The target is a LytTR family DNA-binding domain-containing protein from an unclassified Chitinophaga, possibly one domain of it.

Target sequence: MNDILFVEAMENYAAIHVPDRKIITHLTLKMLQEHLPATSFVQPHKSYLVAIDKINSIEGNTLYVGAFQIPVSKYQKEETLQRILHNRFLKR

Starting nanobody (VHH), numbered sequentially along the chain: QVQLQESGGGLVQAGGSLRLSCAASGSSISNYVAGWYRQAPGKQREFVAISLGDVSRYAGSVKGRFTISRDNAKNTVYLQMNSLEPEDTAVYYCNVNINGRDYWGQGTQVTVSA

This is the structural model for those sequences.
């Protein structure tokens, strides 16, 4: 769980991305959220669940997580940025 | 590697204003969390303000009086401090977090007299 970078929802499955590989599951993002710490993950887009500590940067509507580019929907952007800033505040 | 240089500190009377600047060099800071922290004598360093993009957060004690802003063309972060109180006296530090690593300036002294 601590190694998760992000989860990508697909039509019939989710891909859990960890360093150097991915894990395919039939669980939904909703079901995965039930097992993940709510304070550690943010949903910047309906198809993505992202570990806040693994976000490198943001440019426009794109989160950079390792080598991956994750979209941020316009409706989720403010909440996503606030969650990132809150996480930085707690670590200080 | 990025280097941060604060300026704009000084002595000011209560109720006055100061504007702090943090000029970054070596790397662009526009896509990263940047902010201001302060440390008064005998106290732990405390959060003042941070920003990412157009979003910011403030410590409760400074909300409404302080404003963080950026000029990405100048690679600079600002802290506008209004309605200063003696309790705001501290060394103010600029911070940028780049890929999980914190970079700090050397700090600038702000002293608010009664």
């Amino acid at each position: 769980m601590n190694d998760i970078l992000f989860v990508e929802a697909m039509e019939n499955y989710a891909a859990i991305h960890v360093p150097d590989r991915k894990i395919i599951t039939h669980l939904t993002l909703k079901m995965l959220q039930e097992h993940l710490p709510a304070t550690s993950f943010v949903q910047p887009h309906k198809s993505y669940l992202v570990a806040i500590d693994k976000i490198n940067s943001i440019e426009g509507n794109t989160l950079y997580v390792g080598a991956f580019q994750i979209p941020v929907s316009k409706y989720q952007k403010e909440e996503t940025l606030q969650r990132i800033l809150h996480n930085r505040f707690l670590k200080r | 590697q990025v280097q941060l240089q604060e300026s704009g500190g000084g002595l000011v009377q209560a109720g006055g204003s100061l504007r702090l600047s943090c000029a970054a060099s070596g790397s662009s800071i526009s896509n990263y969390v940047a902010g201001w922290y302060r440390q008064a004598p005998g106290k732990q360093r405390e959060f003042v303000a941070i920003s990412l993009g157009d979003v910011s957060r403030y410590a409760g004690s400074v909300k409404g009086r302080f404003t963080i802003s950026r000029d990405n063309a100048k690679n600079t972060v600002y802290l506008q401090m209004n309605s200063l109180e003696p309790e705001d006296t501290a060394v103010y530090y600029c911070n940028v977090n780049i890929n999980g690593r914190d970079y700090w300036g050397q700090g600038t002294q702000v002293t608010v007299s009664a």

All structures here are computed, not measured, as is every verdict on whether a substitution strengthens, weakens or preserves binding.

## Step 1

Summary for Val33→Gln/Asn97→Asp/Asn99→Tyr: a predicted setback. In the starting binder, Val33 of CDR1 rests against target Leu85 and Arg88. In CDR3, Asn97 also meets target Arg88, while Asn99 only grazes target Asn56. The variant cannot be placed reliably on the target. A polar glutamine may suit the leucine surface poorly, but the three effects cannot be separated. The starting design remains the running best.

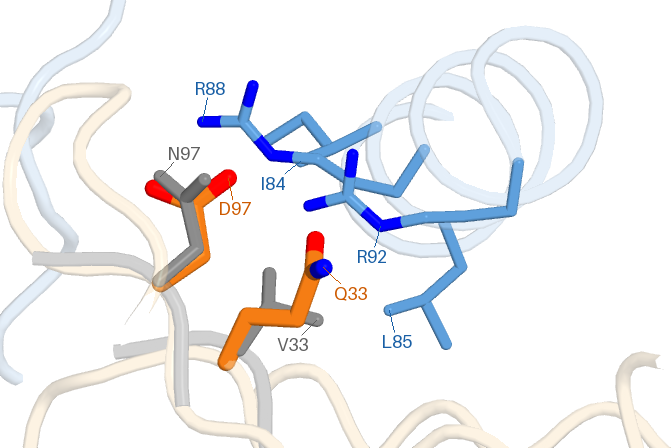
Val33→Gln and Asn97→Asp overlaid on the earlier pose near target Ile84, Leu85, Arg88 and Arg92, with old side chains gray, new ones orange and target residues blue. The close-ups each come from a single predicted structure, whose polar contacts are dashed; the text counts only contacts that most of the models share.

## Step 2

The Ile50→Met/Asn97→Leu variant is assessed next, and its predicted binding is stronger than that of the running best. Ile50, in CDR2, contacts only target Leu85; the longer, flexible methionine reaches Arg88 and Phe89 as well. Leu97 keeps the contact with target Arg88. Elsewhere, framework Phe47 gains target Arg92, while Val33 loses target Arg88 and Asp102 loses its salt bridge to target Arg92. Broader coverage of the target helix plausibly outweighs these losses, though neither substitution is tested alone. Both are carried forward.

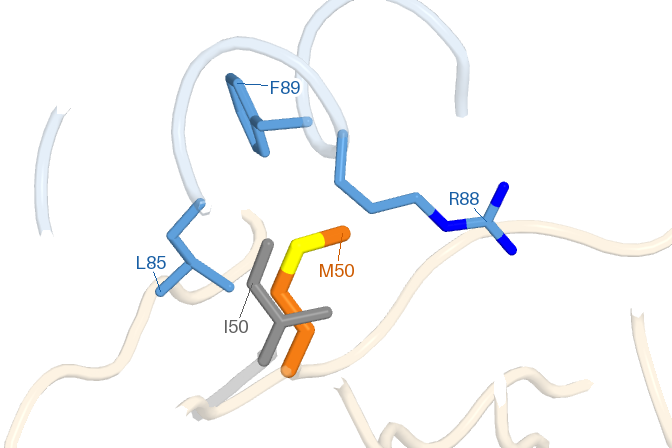
Ile50→Met beside target Leu85, Arg88 and Phe89.

## Step 3

Entry for Val55→Arg/Arg57→Tyr/Leu97→Trp: a large predicted regression from the running best. Binder Val55, in CDR2, lies on target Leu81, Gln82 and Leu85. Its neighbor Arg57 hydrogen-bonds to target Gln82 and His86 and lies along Leu85 and Phe89. The variant yields no dependable model of the complex. A new charge beside the leucines, or a bulky tryptophan at target Arg88, could be responsible. The set is dropped.

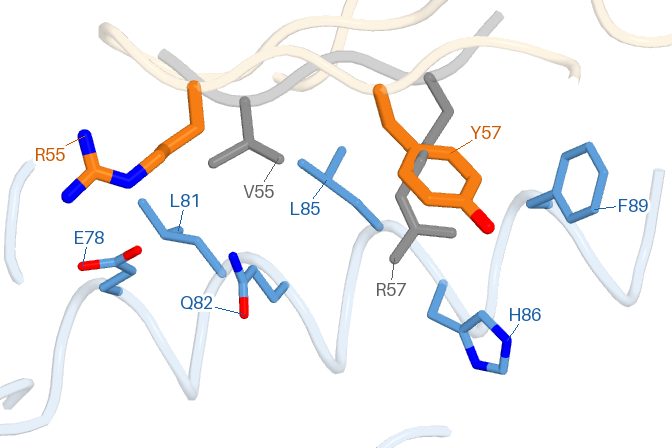
Arg57→Tyr and Val55→Arg near target Glu78, Leu81, Gln82, Leu85, His86 and Phe89.

## Step 4

Relative to the running best, Val55→Tyr seems to leave predicted complex formation about the same. The ring keeps target Leu81 and Gln82 and trades Leu85 for Glu78. Val33 regains target Arg88, but binder Asn31 loses its backbone hydrogen bond to target Ile58, Leu52 loses contact with that same residue, and Arg57 loses its bond to target His86. The position apparently has room for bulk without profiting from it. Val55 stays.

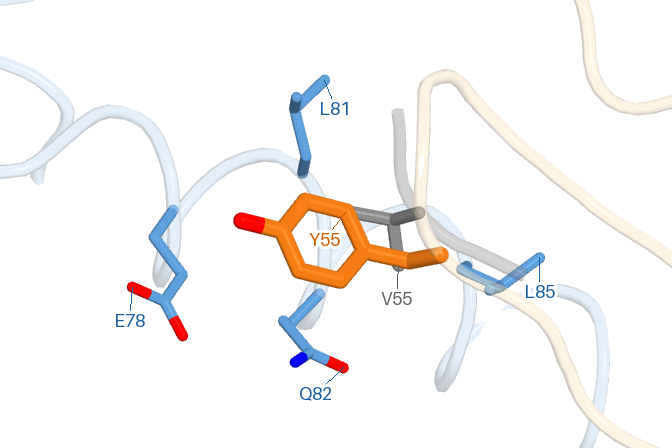
Val55→Tyr beside target Glu78, Leu81, Gln82 and Leu85.

## Step 5

Introduced into this binder, Asn31→Ile/Leu52→His/Ser56→Val is a major setback for predicted binding. Asn31, in CDR1, pairs backbone to backbone with target Ile58 and touches Glu59. Leu52, in CDR2, sits among target Ile58, Leu81 and Ile84, while binder Ser56 just brushes target Leu85. No convincing pose emerges. Putting a polar histidine into that hydrophobic cluster is a plausible cause, though not an isolated one. Nothing is kept.

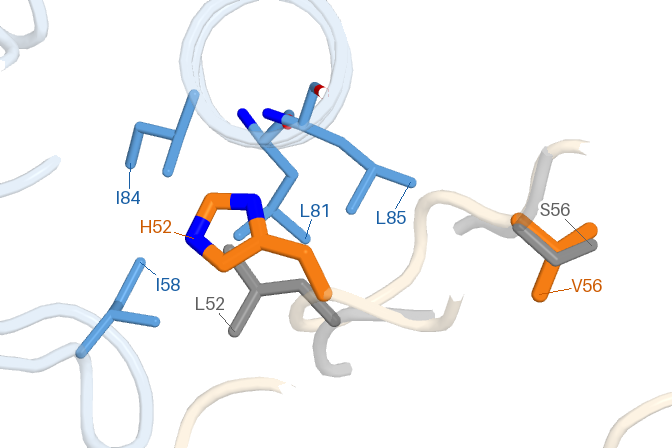
Leu52→His and Ser56→Val overlaid on the earlier pose near target Ile58, Leu81, Ile84 and Leu85.

## Step 6

Evaluation of Asn99→Ile places its predicted binding below the running best. In this comparison, Asn99 lies against target Asn56 and hydrogen-bonds to it. Isoleucine has no side-chain donor or acceptor and makes only glancing contact. Since this is the sole substitution, it suggests that this CDR3 position is better served by a polar group. Asn99 is retained.

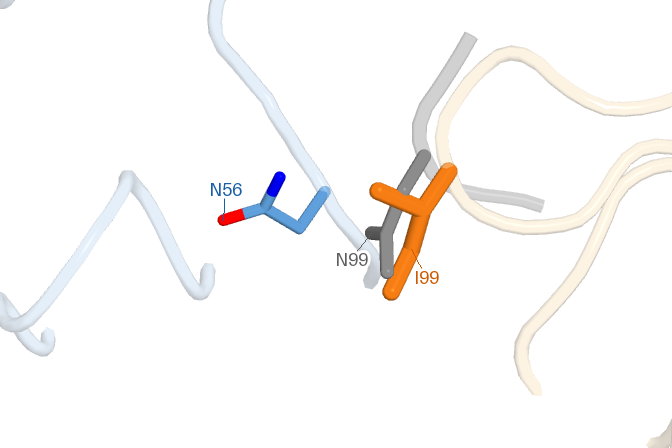
Asn99→Ile beside target Asn56.

## Step 7

Summary for Asn31→Arg: a predicted improvement. The backbone hydrogen bond to target Ile58 survives, and the longer side chain now lies across target Ser57, Glu59 and Tyr64, forming a salt bridge with Glu59. Binder Asn95 loses a hydrogen bond to target Arg88. The gain belongs to this one substitution, probably because arginine offers both reach and a complementary charge along the target's strands. Arg31 joins the running best.

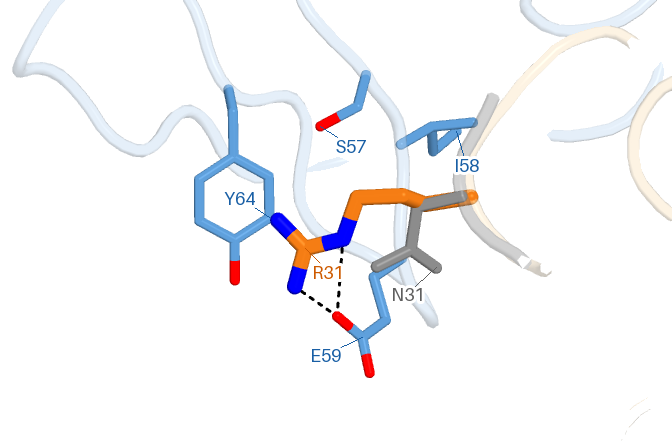
Asn31→Arg beside target Ser57, Ile58, Glu59 and Tyr64.

## Step 8

For Leu52→Asn/Leu97→Val/Asn99→Gln, predicted binding is much weaker than that of the running best. Leu52 gives up its nonpolar fit against target Ile58, Leu81 and Ile84, Leu97 is shortened at target Arg88, and Asn99, here at the fringe of target Asn56, is lengthened. The variant's placement is too uncertain to read new contacts. Suspicion again falls on position 52, where an amide is a poor partner for hydrocarbon side chains. The running best stands.

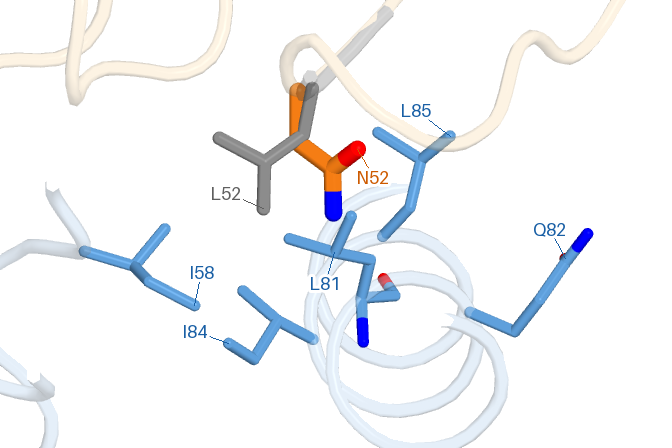
Leu52→Asn overlaid on the earlier pose near target Ile58, Leu81, Gln82, Ile84 and Leu85.

## Step 9

Entry for Val33→Leu/Met50→Gln/Gly53→Ile: a steep predicted regression. Val33 and Met50 both bear on target Leu85, with Met50 also covering Arg88 and Phe89; Gly53, in CDR2, is only just within reach of target Leu81. The variant finds no reliable pose. Glutamine makes a largely nonpolar contact polar, and replacing glycine with a branched residue may strain the loop, but neither explanation is tested separately. All three are discarded.

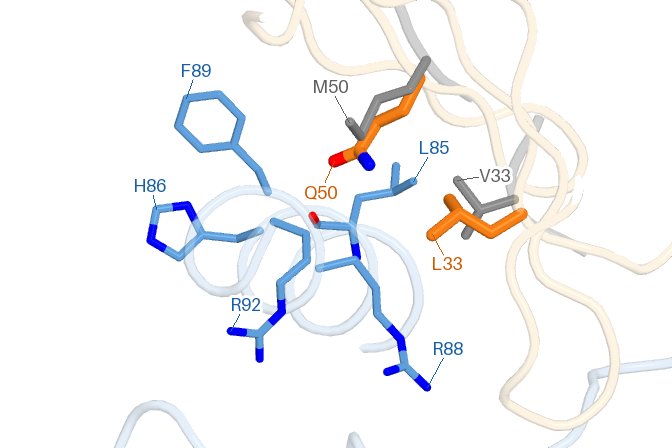
Met50→Gln and Val33→Leu near target Leu85, His86, Arg88, Phe89 and Arg92.

## Step 10

Relative to the running best, Met50→Tyr/Val55→Ala/Arg57→Tyr is predicted to favor complex formation. Tyr50 keeps target Arg88 and Phe89 but releases Leu85. Ala55 retains only target Leu81. Tyr57 covers target Leu85, His86 and Phe89 as arginine did, without the hydrogen bond to His86. Around them, Arg31 gains contact with target Ile58, Leu52 gains target Leu85, and binder Ser56 makes a backbone hydrogen bond to target Gln82.

Two aromatic rings and a smaller residue between them may let CDR2 settle more closely on the helix. Tyr57 also appeared in step 3, so its company evidently matters. All three are carried forward.

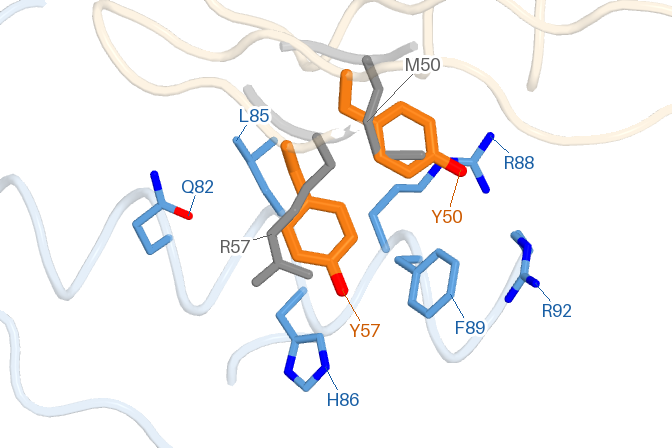
Arg57→Tyr and Met50→Tyr near target Gln82, Leu85, His86, Arg88, Phe89 and Arg92.

## Step 11

Introduced into this binder, Tyr32→Met/Ser51→Gly/Leu97→Ser is a severe setback for predicted binding. Tyr32, in CDR1, leans on target Ser57; Ser51, in CDR2, skims target Leu85; and Leu97 rests on target Arg88. No trustworthy complex is obtained. Smaller side chains and a looser CDR2 backbone might each cost something, but the old contacts do not single out a cause. The set is dropped.

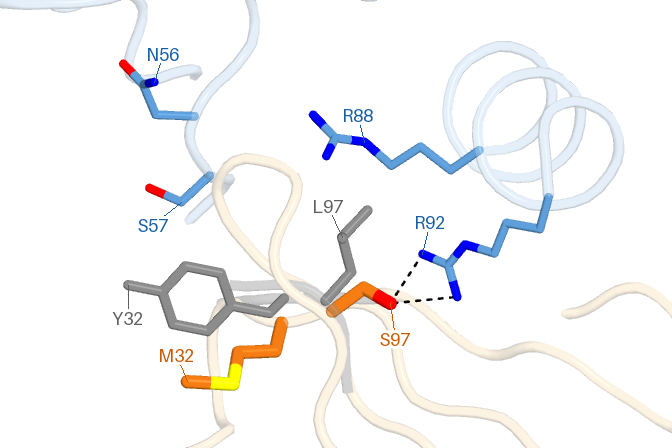
Leu97→Ser and Tyr32→Met near target Asn56, Ser57, Arg88 and Arg92.

## Step 12

Evaluation of Arg31→Asn/Tyr50→Ile/Tyr57→Arg places its predicted binding far below the running best. All three restore starting residues. Asn31 keeps the backbone bond to target Ile58 but loses the Glu59 salt bridge and the Ser57 and Tyr64 contacts. Ile50 trades target Phe89 for Leu85, and Arg57 also leaves target Phe89 while regaining a hydrogen bond to His86.

Tyr32 picks up target Asn56, but Phe47 loses target Arg92 and binder Ser56 loses its bond to target Gln82. Weaker coverage of both the strands and Phe89 is a reasonable explanation. The reversions are not kept.

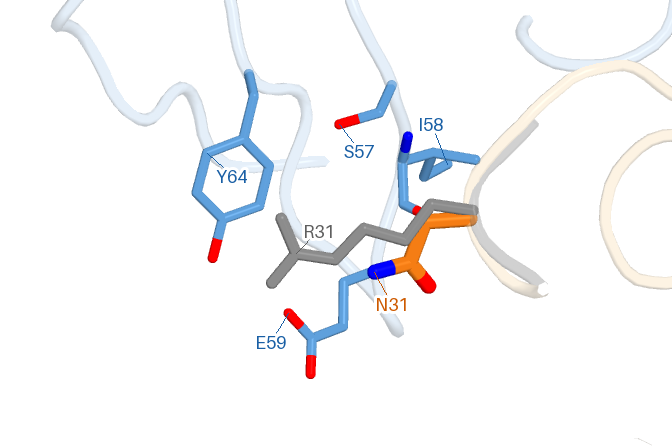
Arg31→Asn beside target Ser57, Ile58, Glu59 and Tyr64.

## Step 13

Summary for Arg31→Asn/Tyr50→Ile/Ala55→Val: a large predicted setback. The binder shifts on the target. Asn31 only skirts target Asn56 and Ser57, Ile50 holds target Arg88 alone, and Val55 hardly reaches target Ile58 and Leu81.

In the new position, Tyr32 moves from target Ser57 to Asn56, Val33 leaves target Leu85 and bonds to the Asn56 backbone, and framework Tyr37 bonds to the backbone of target Arg88. Phe47 loses target Arg92. The new hydrogen bonds apparently cannot replace the lost salt bridge and packing. The running best is unchanged.

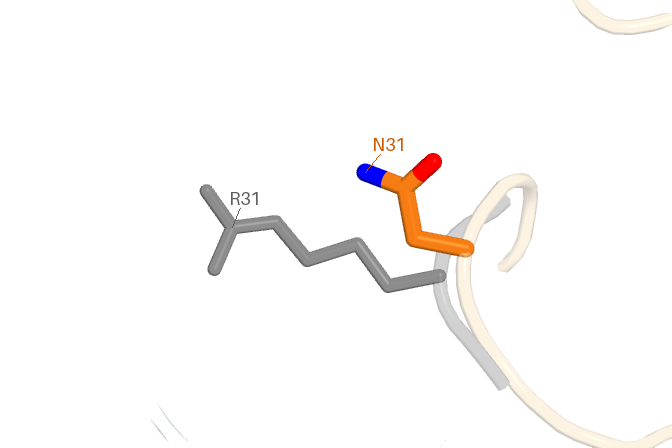
Arg31→Asn with the old binder laid onto the new pose, with no target residue near enough to be drawn.

## Step 14

With Tyr32→Lys/Leu52→Ser/Asp54→Arg, predicted binding is far weaker than that of the running best. Tyr32 loses the ring that meets target Ser57, and CDR2 Asp54, marginally in touch with target Leu81, reverses its charge. Leu52 by now contacts target Ile58, Leu81, Ile84 and Leu85, a surface that serine is too small and polar to cover. That is a likely liability, although without a credible pose the added positive charges cannot be cleared. None is adopted.

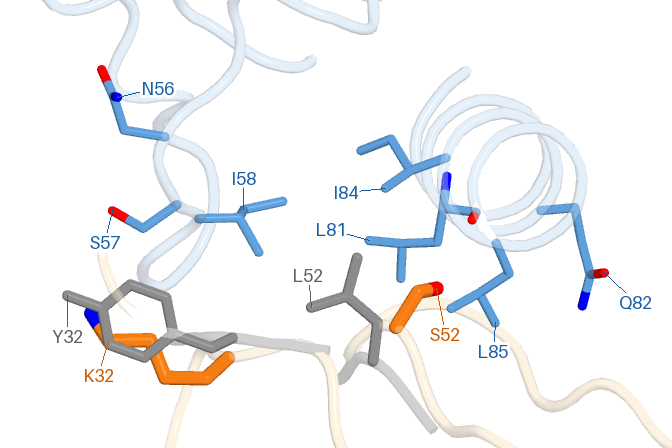
Leu52→Ser and Tyr32→Lys overlaid on the earlier pose near target Asn56, Ser57, Ile58, Leu81, Ile84 and Leu85.

## Step 15

Entry for Arg31→Asn/Ala55→Val: a large predicted regression. Asn31 again keeps the backbone bond to target Ile58 while giving up Ser57, Tyr64 and the salt bridge to Glu59. The helix side actually gains contacts: Val55 adds target Glu78, Gln82 and Leu85, Tyr50 adds target Leu85, and Tyr57 hydrogen-bonds to target His86. More contact is therefore no guarantee of a better prediction. Taken with step 7, this points to the loss of arginine, though valine may contribute. Arg31 and Ala55 stay.

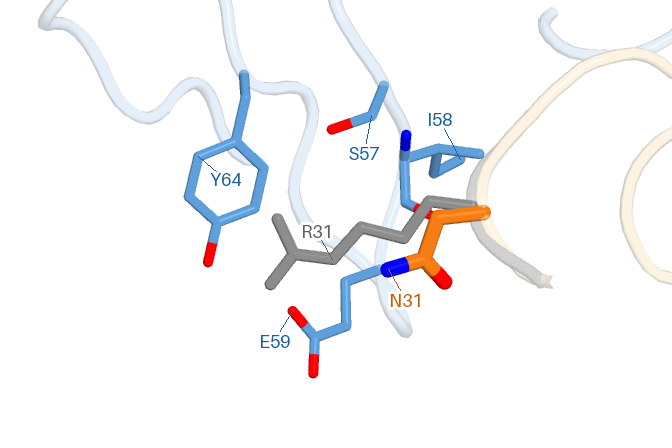
Arg31→Asn near target Ser57, Ile58, Glu59 and Tyr64.

## Step 16

Relative to the running best, Arg31→Glu/Tyr57→Gln is predicted to disfavor complex formation strongly. The variant has no well-defined pose. Glutamate would face target Glu59 with a like charge where arginine makes a salt bridge, and glutamine removes the ring that spans target Leu85, His86 and Phe89. Either could be costly, and both are rejected.

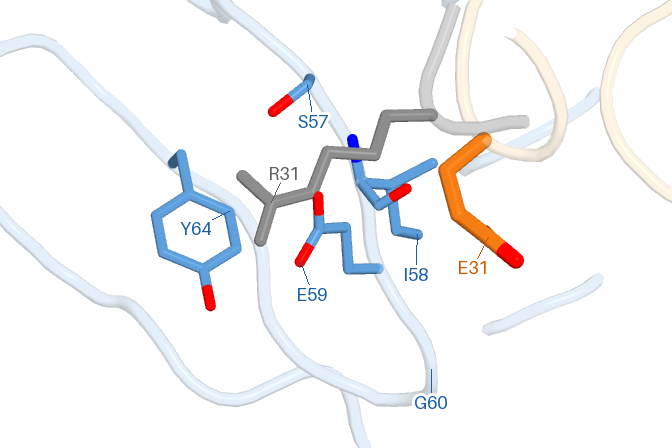
Arg31→Glu beside target Ser57, Ile58, Glu59, Gly60 and Tyr64.

## Step 17

Introduced into this binder, Arg31→Gln/Leu52→Lys is a heavy setback for predicted binding. Again the complex cannot be modelled with confidence. Glutamine lacks the charge to pair with target Glu59, while lysine would bring a charge among target Ile58, Leu81, Ile84 and Leu85, where there is no acidic partner for it. The running best keeps Arg31 and Leu52.

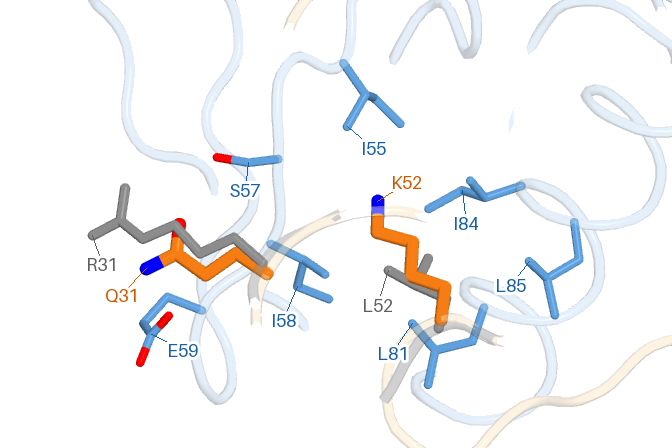
Leu52→Lys and Arg31→Gln overlaid on the earlier pose near target Ser57, Ile58, Glu59, Leu81, Ile84 and Leu85.

## Step 18

Evaluation of Leu52→Phe/Leu97→Asp/Asn99→Asp places its predicted binding above the running best. Phe52 keeps target Ile58, Leu81, Ile84 and Leu85 and adds Ser57. Asp97 still lies against target Arg88 and now forms salt bridges with both Arg88 and Arg92. Asp99, like the asparagine before it, only grazes target Asn56.

Elsewhere, Val33 gains target Arg88, Tyr50 gains target Leu85, and Asp54 pairs with target Lys77. Phe47 loses target Arg92, and Asn95 loses a hydrogen bond to target Arg88. Fuller hydrophobic packing and matched charges probably share the credit. Asp97 was also part of step 1, which cautions against judging a substitution by its group. All three are kept.

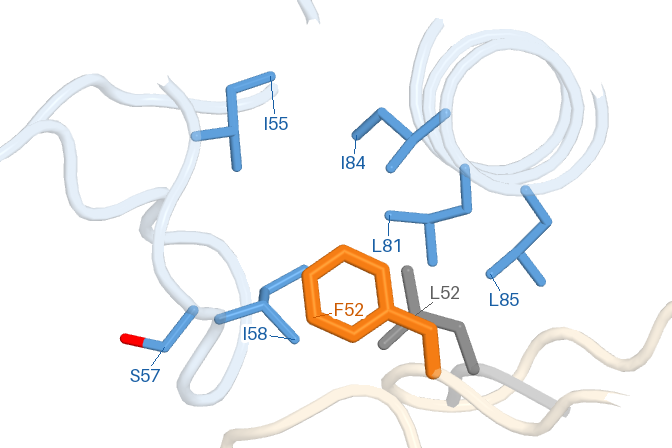
Leu52→Phe among target Ile55, Ser57, Ile58, Leu81, Ile84 and Leu85.

## What the target wants

The step 18 design is the overall best, with a confidently modelled interface and predicted binding far better than at the start. It differs by Asn31→Arg/Ile50→Tyr/Leu52→Phe/Val55→Ala/Arg57→Tyr/Asn97→Asp/Asn99→Asp.

Final sequence: QVQLQESGGGLVQAGGSLRLSCAASGSSISRYVAGWYRQAPGKQREFVAYSFGDASYYAGSVKGRFTISRDNAKNTVYLQMNSLEPEDTAVYYCNVDIDGRDYWGQGTQVTVSA

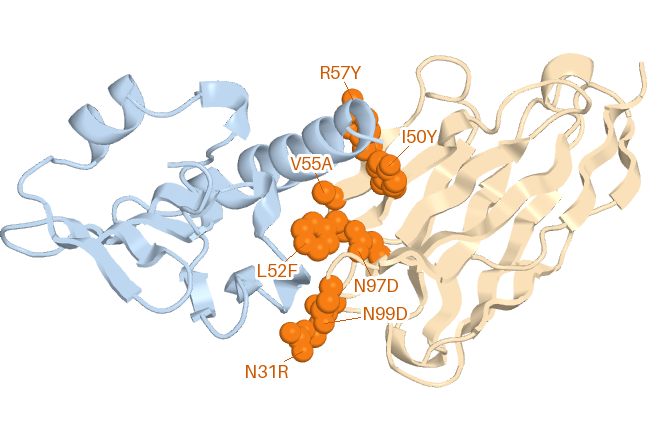
The whole final complex, with the target pale blue, the binder pale orange and side chains that differ from the start as orange spheres.

The predictions favor arginine at binder position 31, the only gain isolated by a single substitution. It bonds to the backbone of target Ile58 and lies along Glu59 and Tyr64. The final model shows a hydrogen bond to target Ser57 and no salt bridge to Glu59, so reach may matter as much as charge.

In CDR2, they favor a large hydrophobic residue at 52, against target Ile58, Leu81, Ile84 and Leu85. Tyrosines at 50 and 57, supported by Val33 and Phe47, cover the target helix from Leu85 to Phe89. Alanine suffices at 55, where extra bulk brings no predicted gain.

Acidic residues suit the target's basic side chains: binder Asp97 pairs with target Arg88 and Arg92, Asp102 with Arg92, and Asp54 with Lys77, albeit close to the like charge of target Glu78.

The predictions argue against isoleucine at binder position 99, against losing Arg31, and against polar or charged residues at 52. The last two lessons come from combined substitutions, but every variant with either change is predicted to bind far worse.